User: The surface this nanobody covers on the bacterial ribonuclease VapC is mostly helical, with hydrophobic side chains lying among many acidic ones.

The target is: MSAEPWFVDTNVLVYIFDDDSPRKQKVARELLDEEADRIVLSTQVLSEFYVTVTRKLARPLSTDRAIEALDALCDLPIHTLGTEVVRLAVRRSARSQVSYWDALIIETALAAGATVLLTEDLQDGQKFGDLRVANPLLGRPT

The starting nanobody is: QVQLVESGGGLVQAGGSLRLSCAASGSIRHFFGLGWYRQAPGKQRELVAAIHIDLDIEYADSVKGRFTLSRDNAKNTVYLQMNSLKPEDTAVYYCNVRRRGRYWGQGTQVTVSS

The two are predicted to dock like this:
Amino acid sequence: MSAEPWFVDTNVLVYIFDDDSPRKQKVARELLDEEADRIVLSTQVLSEFYVTVTRKLARPLSTDRAIEALDALCDLPIHTLGTEVVRLAVRRSARSQVSYWDALIIETALAAGATVLLTEDLQDGQKFGDLRVANPLLGRPT
Amino acid sequence: QVQLVESGGGLVQAGGSLRLSCAASGSIRHFFGLGWYRQAPGKQRELVAAIHIDLDIEYADSVKGRFTLSRDNAKNTVYLQMNSLKPEDTAVYYCNVRRRGRYWGQGTQVTVSS
């Protein structure tokens, strides 16, 4: 990694493909266009991405277009979730107020070596060790 | 690293056509963005046409209906067909590929005379 990595959560990633949210789409597309060398994803994010863009968007992608996008995203560093990340997430959620799914994203981002977690679902500016949460829809992270 | 070489620019009269080509040194099948930008003297570089990661094609409003972006994955080449050219289309045209890195060609001059 030549720059400090930014872990991108599924909810931010899928805005790239959301024609019904054009302001958020523009922000997410600019993030990908301008900061790709920092972006890290995970196997869970890729799985959730596929389901979301083919089934949950108001104007879903065709399977062929979703496969093309997925294959392109695989050029980014992809953290494979192992059992240790799951175990850490379970313990974090048990001892704190974050949900299991939020704890999993946090622990995955930490394991991937990211210094920023880009998401809409956690509190902007919140810190978990060396990891800082940033909502890119509120402003471009630094 | 992907190397990009543009060709097909030149001098053309208004109303004419040109076809720009961009030969890539490697595969252009997978990308975050793929297309053409241009820069006129004294202006900032602007989008002309791009294929997005989901294969959606965006055109600048000023070129819609006149320019067509296409590609040939087997030849690792992207094309810009420019019809009904106007003097305001005069610019250096740059091929661009976005992946983890951003790759630009050296540019090809298009000059449209009245």
């Amino acid at each position: 990694m030549s720059a400090e990595p930014w872990f991108v959560d599924t909810n931010v990633l899928v805005y790239i493909f959301d024609d019904d949210s054009p302001r958020k789409q523009k922000v997410a597309r600019e993030l990908l266009d301008e900061e790709a060398d920092r972006i890290v994803l995970s196997t869970q994010v890729l799985s959730e991405f596929y389901v979301t863009v083919t089934r949950k968007l108001a104007r879903p992608l065709s399977t062929d277009r979703a496969i093309e996008a997925l294959d392109a995203l695989c050029d980014l560093p992809i953290h494979t979730l192992g059992t240790e990340v799951v175990r850490l997430a379970v313990r974090r959620s048990a001892r704190s107020q974050v949900s299991y799914w939020d704890a999993l994203i946090i622990e995955t981002a930490l394991a991937a070596g990211a210094t920023v977690l880009l998401t809409e679902d956690l509190q902007d500016g919140q810190k978990f060790g060396d990891l800082r949460v940033a909502n890119p829809l509120l402003g471009r992270p630094t | 690293q992907v190397q990009l070489v543009e060709s097909g620019g030149g001098l053309v009269q208004a109303g004419g056509s040109l076809r720009l080509s961009c030969a890539a040194s490697g595969s252009i099948r997978h990308f975050f963005g793929l297309g053409w930008y241009r820069q006129a003297p004294g202006k900032q570089r602007e989008l002309v046409a791009a294929i997005h990661i989901d294969l959606d094609i965006e055109y600048a409003d000023s070129v819609k209906g006149r320019f067509t972006l296409s590609r040939d994955n087997a030849k690792n080449t992207v094309y810009l067909q420019m019809n009904s050219l106007k003097p305001e289309d005069t610019a250096v045209y740059y091929c661009n590929v976005r992946r983890r890195g951003r790759y630009w060609g050296q540019g090809t001059q298009v000059t449209v005379s009245s």

How should I read the comparisons?

Model: The structures and outcomes here all come from computation, so none reflects a measured affinity. Each mutant is compared with the working design, the best one so far. Numbering is sequential along each chain and follows no antibody scheme.

User: Is the R98W mutant better, worse or the same as the starting design for binding?

Model: Far worse, by prediction. The binder's Arg98, in CDR3, rests against target Asp33, and with tryptophan the nanobody has no reliable placement. A bulky, uncharged ring probably suits this acidic spot poorly.

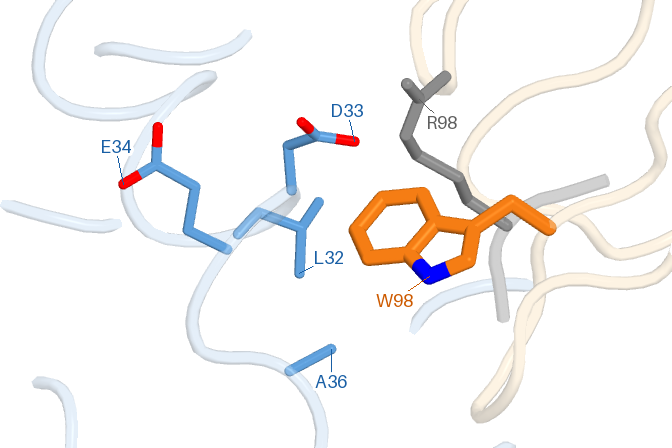
R98W is shown with the old side chain gray, the new one orange, and target Leu32, Asp33, Glu34 and Ala36 blue. Here and below, any dashes link polar atoms that lie close in one sampled model; the discussion ignores those that don't recur across predictions.

User: Is F32G deleterious to binding?

Model: Yes, it is predicted to be severely deleterious. The binder's Phe32, in CDR1, lies against target Leu32, Ala36, Ala72 and Leu76. Glycine offers no side chain to cover this hydrophobic patch, which may be why no convincing complex emerges.

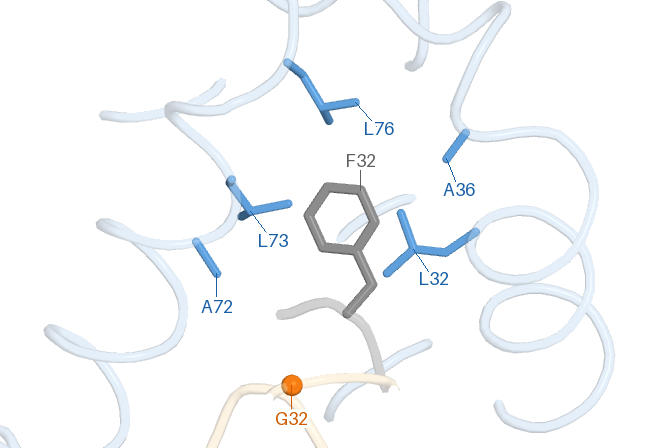
F32G is laid onto the earlier pose, with target Leu32, Ala36, Ala72, Leu73 and Leu76.

User: Does F31L undermine what the working design already does well?

Model: Yes, it badly undermines predicted binding. The binder's Phe31 only grazes target Ala72, yet leucine leaves the docking uncertain. The contacts don't explain this, though the ring might support the shape of CDR1.

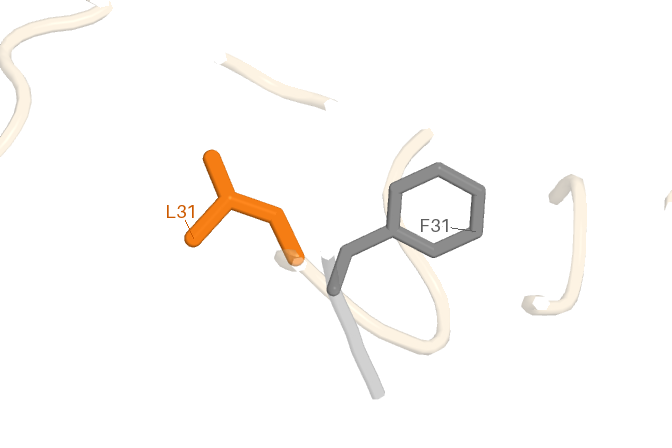
F31L is laid onto the earlier pose, with no target residue near enough to draw.

User: Is H52S better, worse or the same?

Model: Much worse, as modelled. The binder's His52, in CDR2, leans on target Arg29 and hydrogen-bonds to it. Serine is probably too short to do the same, and the mutant finds no dependable binding position.

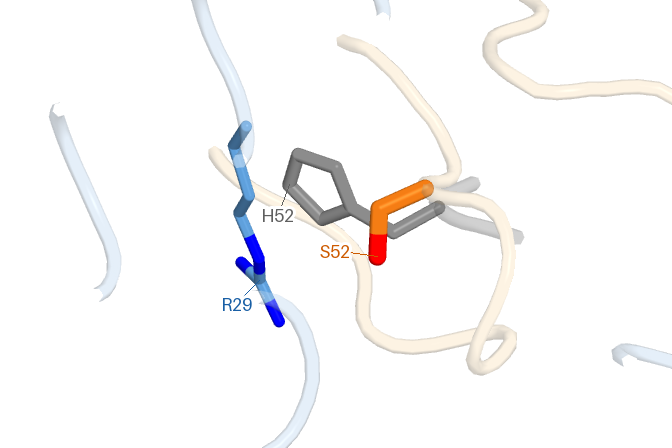
H52S is shown beside target Arg29.

User: Does F32V harm binding?

Model: Yes, the predicted harm is large, and the nanobody's position becomes doubtful. Valine is hydrophobic, but its short, branched side chain probably cannot reach far into the patch around target Leu32 and Leu76 that phenylalanine covers.

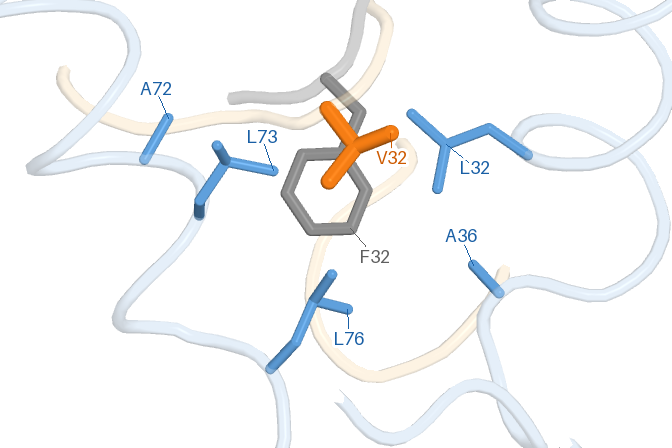
F32V is shown among target Leu32, Ala36, Ala72, Leu73 and Leu76.

User: Does R98L undercut the working design?

Model: Yes, it weakens predicted binding. Leucine still touches target Asp33, and salt bridges appear from binder Arg99 to target Asp75 and from binder Arg102 to target Asp33. These do not compensate, suggesting that position 98 needs more than packing.

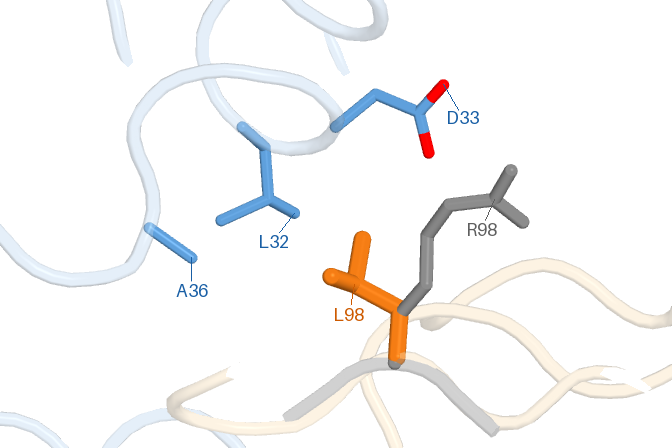
R98L is shown with target Leu32, Asp33 and Ala36.

User: How does F32L compare: better, worse or the same?

Model: Better in the prediction, so it becomes the working design. Leucine keeps the contacts with target Leu32 and Ala72 but gives up Ala36 and Leu76. Binder Arg98 now touches target Ala36 and hydrogen-bonds to the backbone of target Glu34. Binder Arg99 gains a salt bridge with target Asp75, while binder Arg29 loses its bridge with target Glu68. Leucine seems long enough to serve the patch while letting CDR3 settle differently.

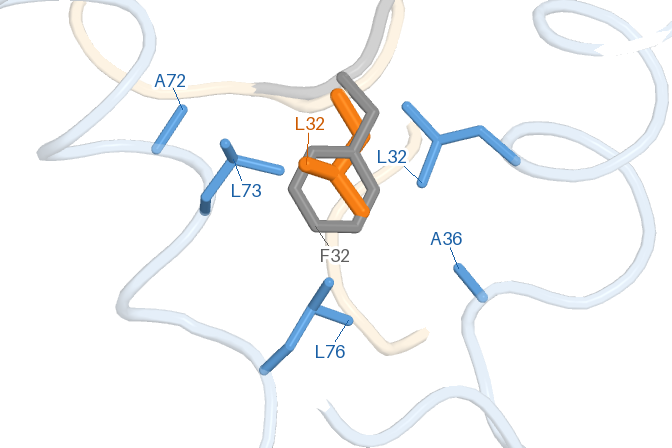
F32L is shown among target Leu32, Ala36, Ala72, Leu73 and Leu76.

User: Is R100S deleterious?

Model: Yes, binding is expected to suffer. In CDR3, binder Arg100 hydrogen-bonds to the backbone of target Asp37, lies against target Pro77 and bonds through its own backbone to target Asp75. Serine merely touches that Asp75. Despite some new contacts in the other loops, binder Arg98 loses its bond to target Glu34 and binder Arg102 its salt bridge with target Asp33, so the arginine may steady CDR3.

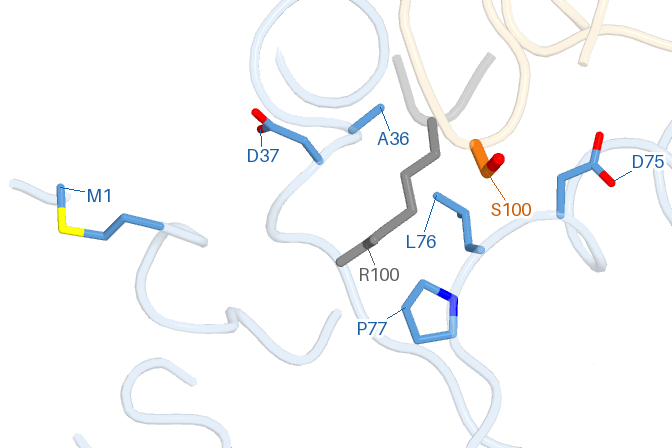
R100S is shown with target Ala36, Asp37, Asp75, Leu76 and Pro77.

User: Does G33K undermine the existing interface?

Model: No, it is predicted to build on it, and the edit is carried forward. Binder Gly33, in CDR1, has no lasting contact with the target, whereas lysine reaches target Asp33 and forms a salt bridge. That added charge pairing is the likely benefit.

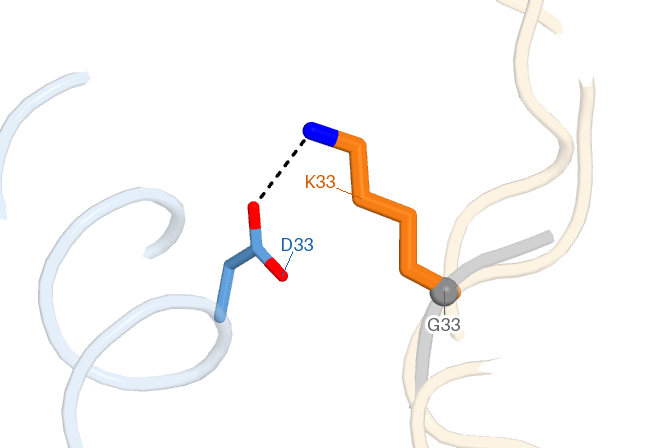
G33K is shown beside target Asp33.

User: Is R29Y better, worse or the same?

Model: About the same, as computed, so it is not kept. Binder Arg29, in CDR1, only brushes target Glu68 in the working design. Tyrosine rests on that glutamate and hydrogen-bonds to it, but the closer contact brings no clear advantage.

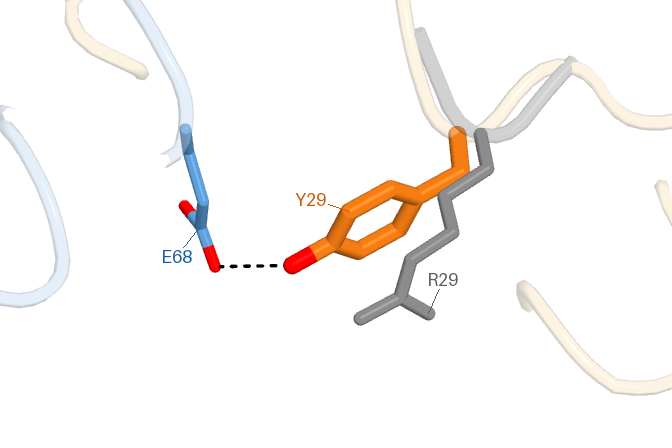
R29Y is shown beside target Glu68.

User: Is L55Q detrimental to binding?

Model: No, it is predicted to be roughly neutral, and the working design stands. Binder Leu55, in CDR2, skims target Arg65 and Glu68, while glutamine settles against that Arg65. This lightly engaged position seems to accept either a greasy or a polar side chain.

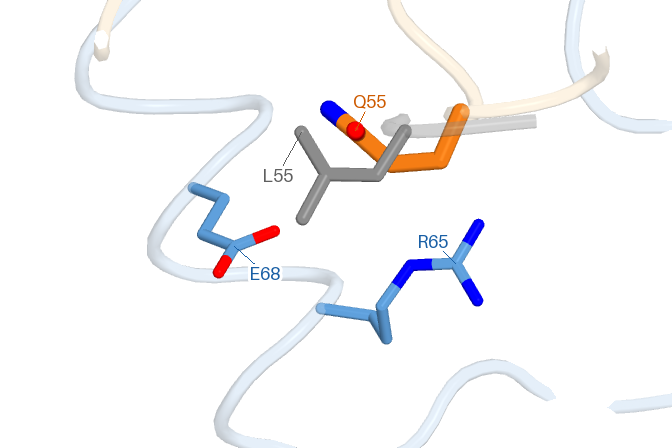
L55Q is shown with target Arg65 and Glu68.

User: Does R98Y undermine what the working design does well?

Model: Yes, predicted binding falls sharply. Binder Arg98 here hydrogen-bonds to the target backbone at Asp33 and Glu34, touches target Asp33 and Ala36, and forms a salt bridge with target Asp37. Tyrosine hydrogen-bonds to target Asp37 and the Ala36 backbone, but has no charge. Binder Leu32 gains contact with target Leu73 and Leu76, while binder Arg100 slips from target Leu76 and Pro77 to Asp75. Neutral hydrogen bonds appear a poor substitute for arginine's network.

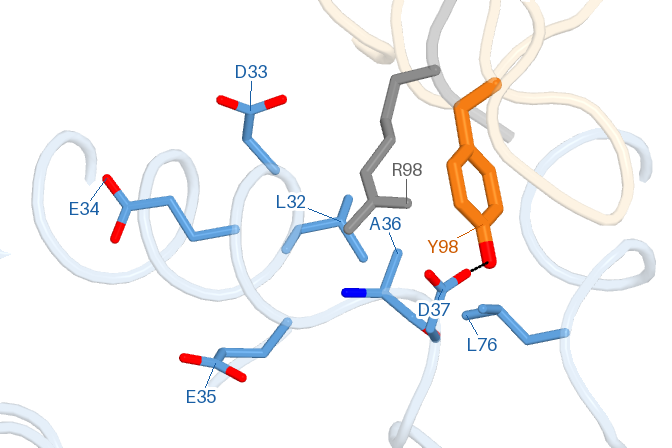
R98Y is shown with target Asp33, Glu34, Ala36, Asp37 and Leu76.

User: Does I53F come out better, worse or the same?

Model: Worse, by prediction. Binder Ile53, in CDR2, nestles among target Phe17, Leu32, Ala72 and Leu73. Phenylalanine keeps these and adds target Ile16 and Ala69, but binder His30 loses touch with target Ala72. The larger ring may crowd a site that isoleucine already fills.

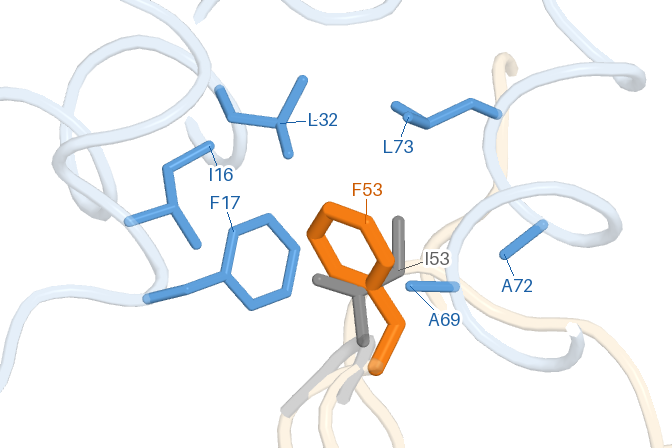
I53F is shown among target Ile16, Phe17, Leu32, Ala69, Ala72 and Leu73.

User: Is L32F deleterious to binding?

Model: No, it is predicted to be advantageous, and it joins the working design. Binder Leu32 at this stage contacts only target Leu32, while phenylalanine also reaches target Ala36, Leu73 and Leu76. Binder Ile53 and Asp54 gain contact with target Ile16, and binder Asp56 with target Arg29. This reverses F32L, and the only difference in background is binder Lys33, which may seat the loop so that the ring fits better.

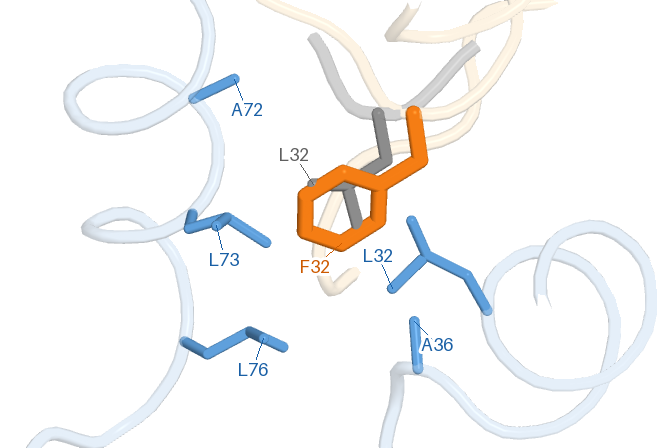
L32F is shown among target Leu32, Ala36, Ala72, Leu73 and Leu76.

User: Does R98K undermine this working design?

Model: Yes, modelled binding is weaker. Lysine keeps the positive charge and still touches target Asp33, but loses the backbone hydrogen bonds, the contact with target Ala36 and the salt bridge with target Asp37. Arginine's broad guanidinium group, able to bond in several directions, seems to matter beyond its charge.

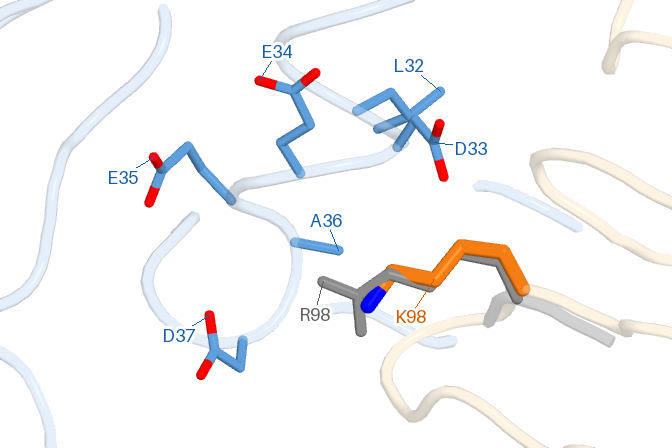
R98K is shown with target Asp33, Glu34, Ala36 and Asp37.

User: Is R102L better, worse or the same?

Model: Worse, as computed. Binder Arg102, in CDR3, holds target Asp33 through a salt bridge and a hydrogen bond to its backbone. Leucine can form neither and makes no persistent target contact, which probably accounts for the decline.

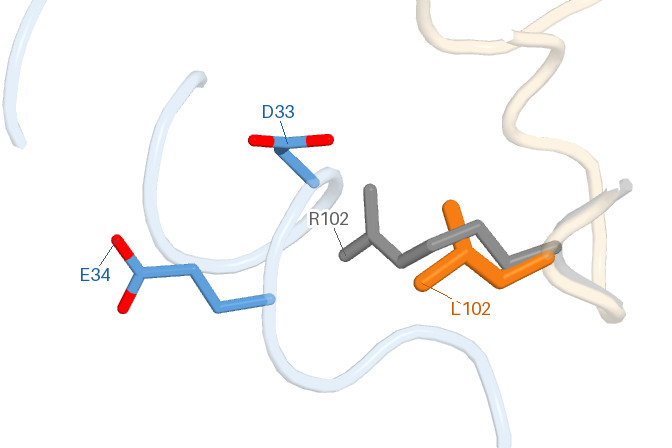
R102L is shown with target Asp33 and Glu34.

User: With Phe32 back in the binder, is R98Y deleterious?

Model: Yes, strongly so in the prediction. Tyrosine touches target Asp33 and Ala36 and hydrogen-bonds to their backbone, but lacks arginine's links to target Glu34 and Asp37. Binder Phe32 also loses target Leu73, and binder Ile53 and Asp54 lose target Ile16, so the disturbance appears to spread to the other loops.

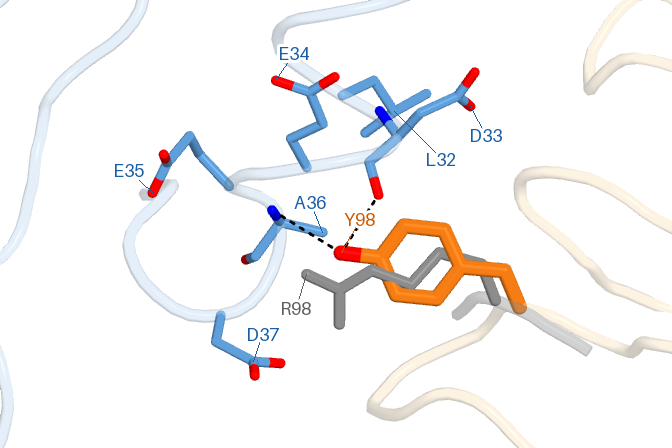
R98Y is shown with target Leu32, Asp33, Glu34, Ala36 and Asp37.

User: Which design is best overall, and what does this target want from a binder?

Model: The best design is: QVQLVESGGGLVQAGGSLRLSCAASGSIRHFFKLGWYRQAPGKQRELVAAIHIDLDIEYADSVKGRFTLSRDNAKNTVYLQMNSLKPEDTAVYYCNVRRRGRYWGQGTQVTVSS

Because the accepted edits at position 32 cancel, it differs from the start only by G33K. Its predicted binding is far better, and its interface is modelled with confidence.

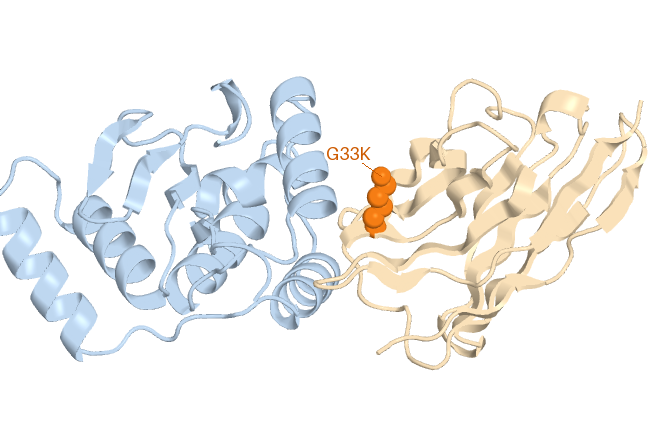
The whole complex shows the target in pale blue and the binder in pale orange, with the G33K side chain as orange spheres.

The predictions favor positive side chains facing the target's acidic stretch from Asp33 to Asp37. Binder Lys33 and Arg102 pair with target Asp33, and binder Arg98 joins the target backbone to Asp37. Tryptophan, tyrosine, leucine and even lysine all fare worse at position 98. Binder Arg100, lying along target Leu76 and Pro77, is preferred to serine.

They also favor well-sized hydrophobic side chains on the patch around target Phe17, Leu32, Leu73 and Leu76. That means isoleucine over phenylalanine at binder position 53, and phenylalanine at 32 once Lys33 is present, although leucine does better without it. Binder His52 is worth keeping against target Arg29, which also pairs with binder Asp54 and Asp56. So is binder Phe31, despite its scant contact.

Binder positions 29 and 55 tolerate the edits tried. What the predictions discourage most is shrinking binder position 32 to valine or glycine, trading Phe31 for leucine or His52 for serine, and putting an aromatic ring in place of Arg98.